Designing a minibinder against a YlxR family protein

The target is a YlxR family protein from Propionibacteriaceae.

Target sequence: MTTRPQRTCVGCRHVDDPANMARYVLVDGVVVADPTGHAQGRGAHVHVDDECWKRAVSGGFARSFRARVVVRSACQERLSAR

Starting binder: GPFDEEEYARRIAEAGSDEEALRIYREALEAAAREARDPDEFDRAVDRFMEALRRRYGPEAMILVFHSEGIQLSVQGEFLRARREVERRARQ

Folding the sequences together gives this model.
Amino acid sequence: MTTRPQRTCVGCRHVDDPANMARYVLVDGVVVADPTGHAQGRGAHVHVDDECWKRAVSGGFARSFRARVVVRSACQERLSAR
Amino acid sequence: GPFDEEEYARRIAEAGSDEEALRIYREALEAAAREARDPDEFDRAVDRFMEALRRRYGPEAMILVFHSEGIQLSVQGEFLRARREVERRARQ
């Protein structure tokens, strides 16, 4: 008998099937995607949804990781440096 | 051609916009999906690709596109779409 795992979205704080979510891990203070779920470390799950993402960035990631976090595009950073 | 995770990682690092980076990511997933015979092979290819990004360009390259438009343009949404195609094909 198997029980389907459940996860809490760090954006909306609702429990749901992780198949509806994306997993992120913290690497050197940067929130990074983990599409397969295989990355080592504490994970934070977020619904694949704009509103959940916005809430995760505005506080949900920091609360879940118990740390200040950086979420940014590598392309955006490169464009700023040009 | 064969899935070359290092080449896709380099192209993403050289992308001039988040939209371009997402297009390259989608292309990488499609290439990995064409080569994979089952979902486990696909996941391993994606893991190699994500590690190539991390190793070559640091963790910031791994957060390439968080487009405000919703799930069909997200990193996870594109991954799941490609993985479902591999799953469907493997059942045949």

All structures and outcomes here come from computation, and none has been measured in an experiment.

We begin with F79→M in the binder's fifth helix, where the phenylalanine lies against the target's P35 and T36. Computed binding goes down sharply, and the mutant has no reliable bound position. A flat aromatic ring probably suits the proline and its neighbor better than a flexible methionine does.

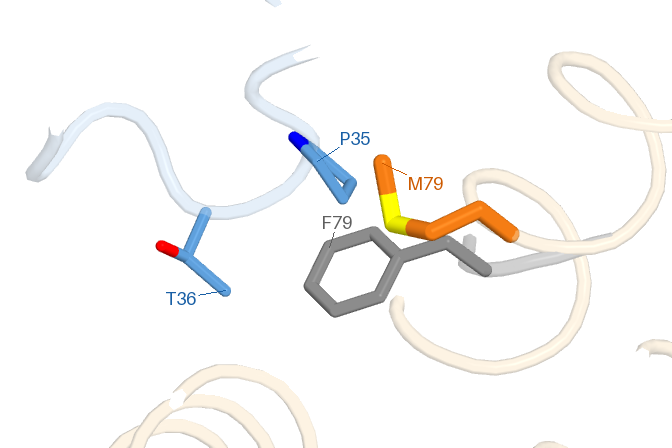
F79→M beside the target's P35 and T36, with the old side chain gray, the new one orange and target residues blue. In every panel, a dashed line is a polar contact in that particular model; the text counts only contacts that most of the models share.

In the binder's fourth helix, M62→E changes a residue with no consistent target contact. The mutant scores far below the starting design and cannot be placed with confidence. A charge may be costly here, since the methionine could be supporting the binder's own hydrophobic packing.

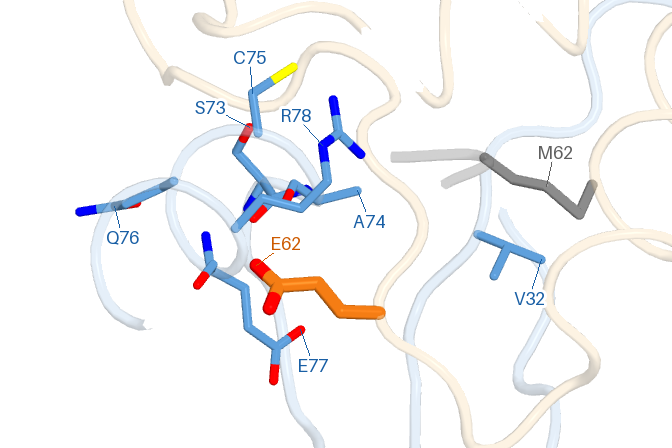
M62→E overlaid on the earlier complex, with the target's V32 and S73 through R78.

Y25→F removes a hydroxyl from the binder's second helix, where the tyrosine only grazes the target's P35. Predicted binding is greatly reduced, and no dependable complex emerges. So slight a contact does not explain the loss, though the hydroxyl may matter within the binder.

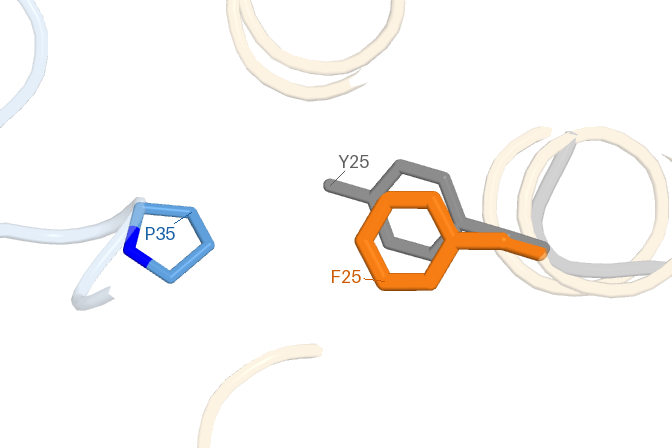
Y25→F overlaid on the earlier complex, near the target's P35.

The binder's I63, in the fourth helix, rests on the target's V71. With I63→L, predicted binding is essentially unchanged, and the starting design is kept. The leucine rests on the target's R72 instead, which suggests that either hydrophobic shape can find a surface here.

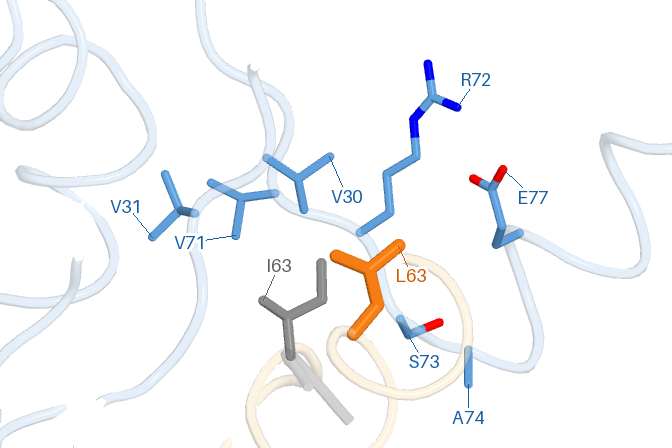
I63→L among the target's V30, V31, V71 through A74, and E77.

E69→I alters the loop between the binder's fourth and fifth helices, where the glutamate brushes the target's D50. Computed binding falls steeply, and the binding arrangement becomes uncertain. Removing an acid from beside another acid might seem helpful, but this loop may need a polar residue.

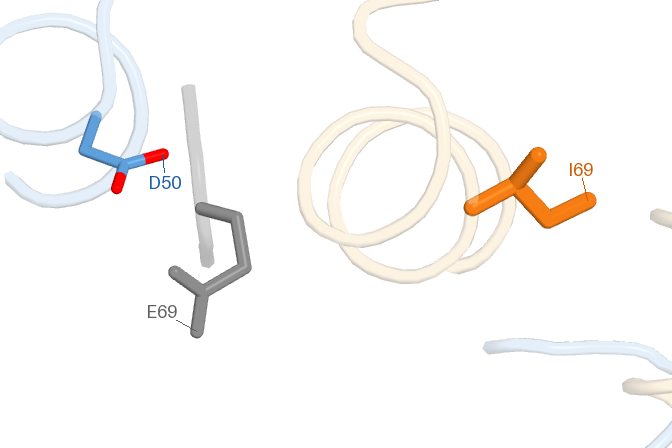
E69→I overlaid on the earlier complex, near the target's D50.

In the binder's third helix, D47 hydrogen bonds to the target's T36 and H38 and lies against both. The mutant D47→Q scores below the starting design. Glutamine keeps T36 but loses H38, the binder shifts, and its Q76 gives up a hydrogen bond to the backbone of the target's P35. A neutral amide is probably a poorer partner for the histidine than a carboxylate.

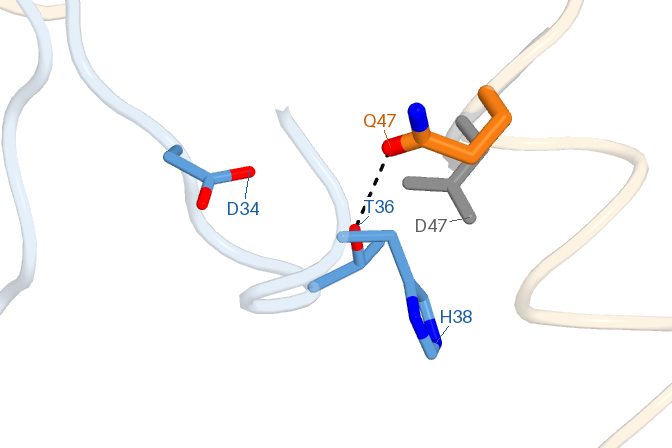
D47→Q with the target's D34, T36 and H38.

A61→Q lengthens a side chain in the binder's fourth helix that has no regular contact with the target. Predicted binding is much reduced. The glutamine finds no steady partner either, yet the binder moves. The contacts offer no explanation, although a larger residue could disturb how the helices fit together.

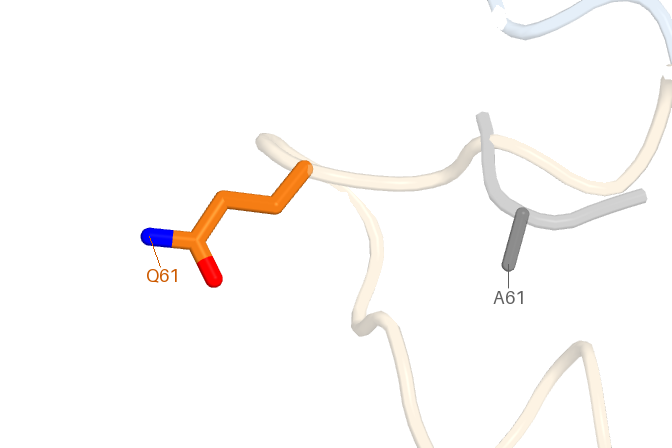
A61→Q with the old binder overlaid on the new position, and no target residue close enough to show.

The replacement V46→Y falls in the binder's third helix, where the valine sits against the target's T36. Computed binding goes down a long way, with no trustworthy placement of the binder. A space that fits valine is likely too tight for a tyrosine ring.

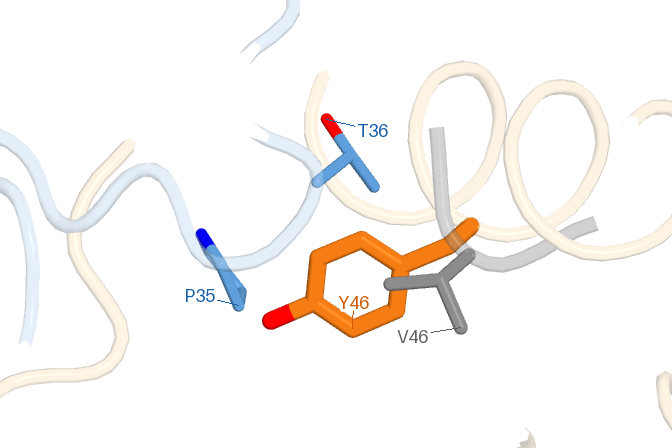
V46→Y next to the target's P35 and T36.

E69→L returns to the binder's loop glutamate and its glancing contact with the target's D50. This mutant scores far below the starting design and also lacks a convincing bound position. Leucine and isoleucine branch differently but fare alike, so the likelier cause is the loss of the polar, charged side chain.

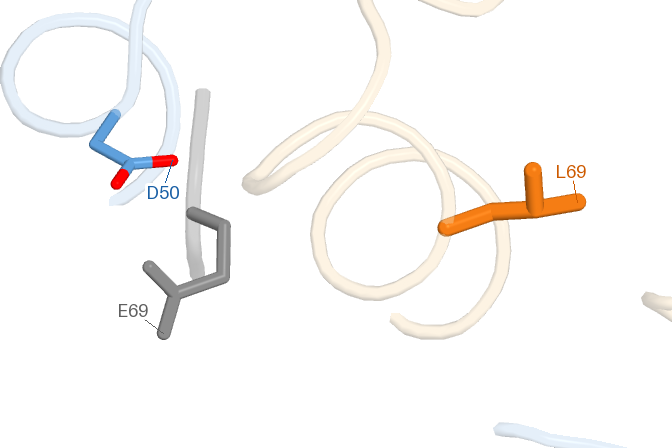
E69→L overlaid on the earlier complex, near the target's D50.

G77→P replaces a glycine in the binder's fifth helix that makes no lasting target contact. Predicted binding is improved, and this mutant becomes the best design so far. The proline packs against the target's V48. The binder's Q76 moves its packing from V48 to the target's P35, while its I63 gains the target's Y24 and its M50 loses the target's A33. Proline often disrupts helices, but here it probably helps by covering a hydrophobic spot and stiffening the backbone.

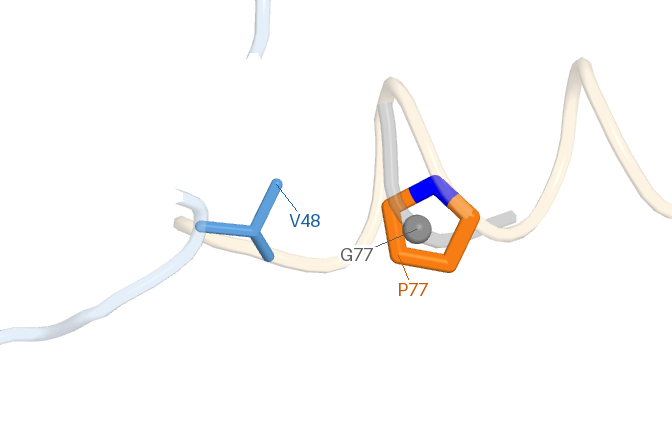
G77→P beside the target's V48.

With P77 in place, Q72→R changes a residue of the binder's fifth helix that leans on the target's W53. Computed binding goes up substantially, making this the best design so far, and both replacements are carried forward. The arginine keeps W53 and forms a salt bridge with the target's D50. Its long, positively charged side chain seems well matched to an aromatic ring next to an acid.

The binder also shifts, which may contribute. Its D18 gains a salt bridge with the target's R78, its E60 hydrogen bonds to the target's S73, and its M50 regains the target's A33. In exchange, the binder's A13 loses a backbone hydrogen bond to R78, and its I63 leaves the target's Y24 and V31.

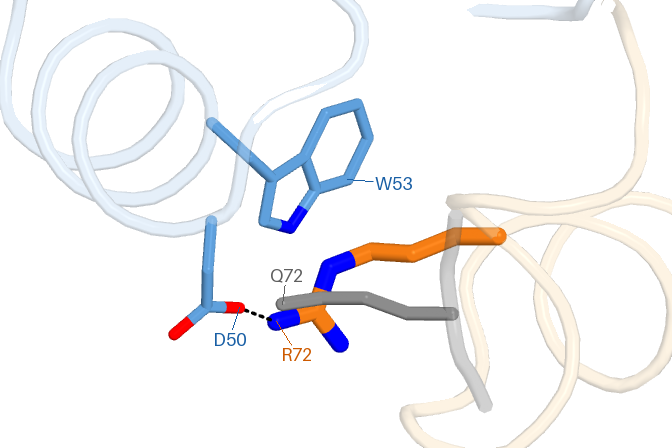
Q72→R with the target's D50 and W53.

S68→K lies in the loop after the binder's fourth helix, where the serine is just within reach of the target's R78. The mutant scores far below the best design so far. Lysine makes no steady contact, and the binder shifts. Its D47 and V75 gain packing on the target's H38 and P35, respectively, but its E60 loses the target's S73 and its I63 loses V70 and S73. A long, positive side chain may be unwelcome near the arginine.

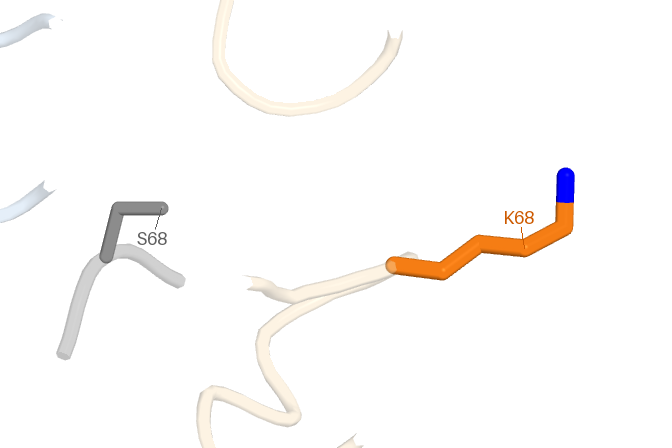
S68→K with the old binder overlaid on the new position, and no target residue close enough to show.

In the binder's fifth helix, L80→I changes a leucine that scarcely meets the target's A19. Predicted binding is strongly reduced. Isoleucine makes the same marginal contact, but the binder's E60, I63 and L64 all lose touch with the target's S73. The local contact does not account for this; branching close to the backbone may alter the packing of the helices.

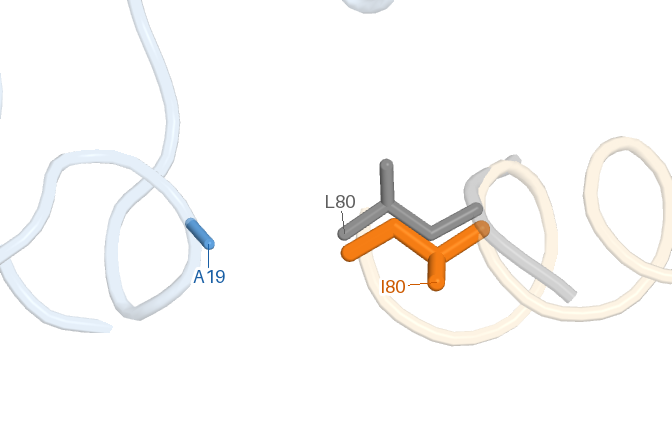
L80→I near the target's A19.

The binder's L64, in the fourth helix, nestles against the target's S73 and L79, and there is a backbone hydrogen bond between it and the target's R78. With L64→T, computed binding drops heavily and the complex can no longer be modelled with confidence. Threonine is shorter and more polar, and probably cannot fill the space beside L79.

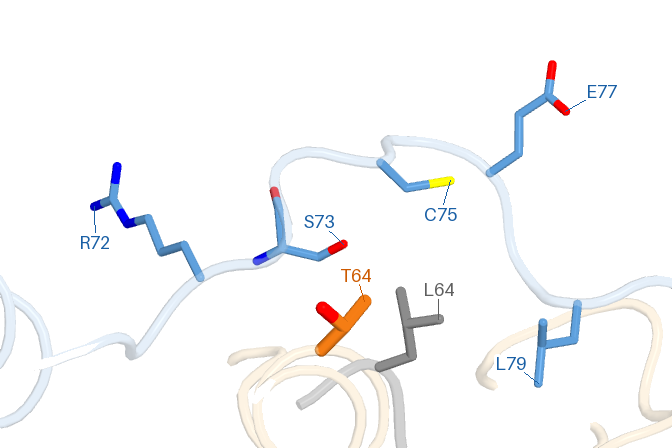
L64→T overlaid on the earlier complex, with the target's R72, S73, C75, E77 and L79.

D47→E lengthens the binder's aspartate, which hydrogen bonds to the target's T36 and H38 and sits near the like charge of the target's D34. The mutant scores about level with the best design so far, so aspartate stays. Glutamate keeps the hydrogen bonds and avoids D34, to no clear benefit. Taken with the glutamine result, this suggests that the carboxylate matters more than the length.

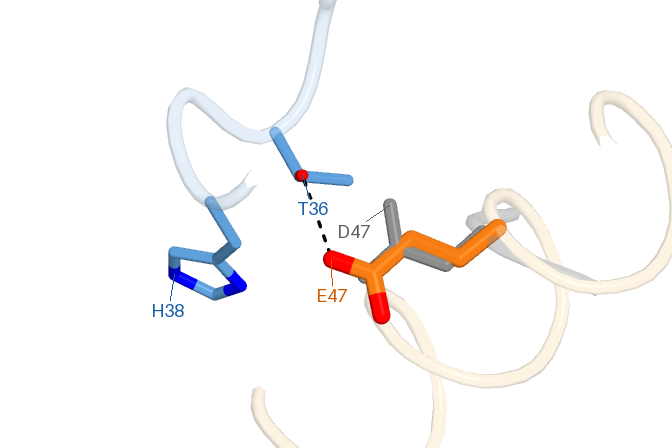
D47→E with the target's T36 and H38.

D18→W replaces the aspartate in the binder's second helix that forms a salt bridge with the target's R78. Predicted binding is reduced by a wide margin. The tryptophan only skims the target's C75, and the binder shifts. Its D47 gains packing on the target's H38, but its E60 loses the target's S73 and its I63 loses V70 and V71. The added bulk apparently cannot make up for the lost charge pair.

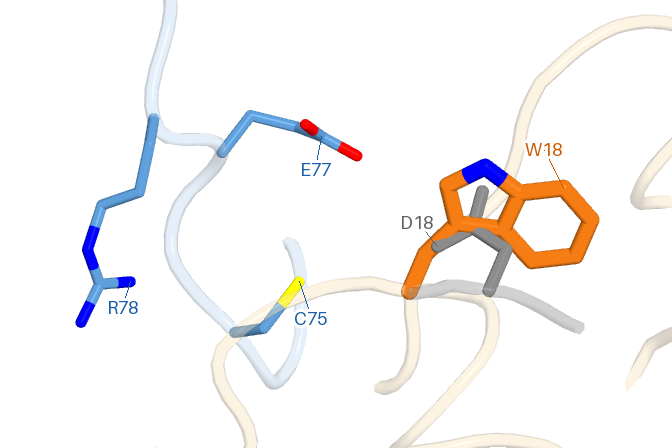
D18→W with the target's C75, E77 and R78.

The best design overall carries G77→P and Q72→R. Its computed binding is far above that of the starting design, and its interface is predicted with confidence.

Final binder: GPFDEEEYARRIAEAGSDEEALRIYREALEAAAREARDPDEFDRAVDRFMEALRRRYGPEAMILVFHSEGIRLSVQPEFLRARREVERRARQ

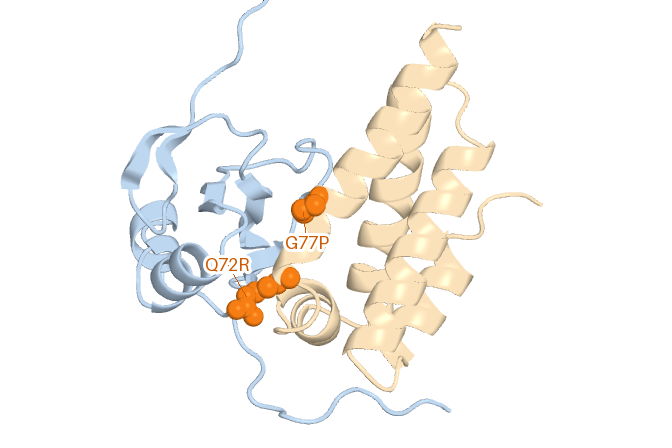
The whole final complex, with the target pale blue, the binder pale orange and the side chains that differ from the start as orange spheres.

For this target, the predictions favor an arginine at binder position 72, reaching the target's D50 and W53, and a proline at 77 against the target's V48. Around the target's P35, T36 and H38, they favor an aromatic ring at binder position 79, a compact hydrophobic residue at 46 and an acid of either length at 47. On the other side of the site, they favor an acid at binder position 18 facing the target's R78, leucine at 64 against the target's L79, and isoleucine or leucine at 63 along the target's V70 to S73. The binder's H67 and Q76 also hydrogen bond to the target's backbone in the model, though neither is varied here.

The predictions argue against large aromatic residues at binder positions 18 and 46, a neutral amide at 47, threonine at 64, lysine at 68 and hydrophobic residues at 69. They also favor leaving the binder's Y25, A61, M62 and L80 alone, since a residue that hardly touches the target can still be costly to replace.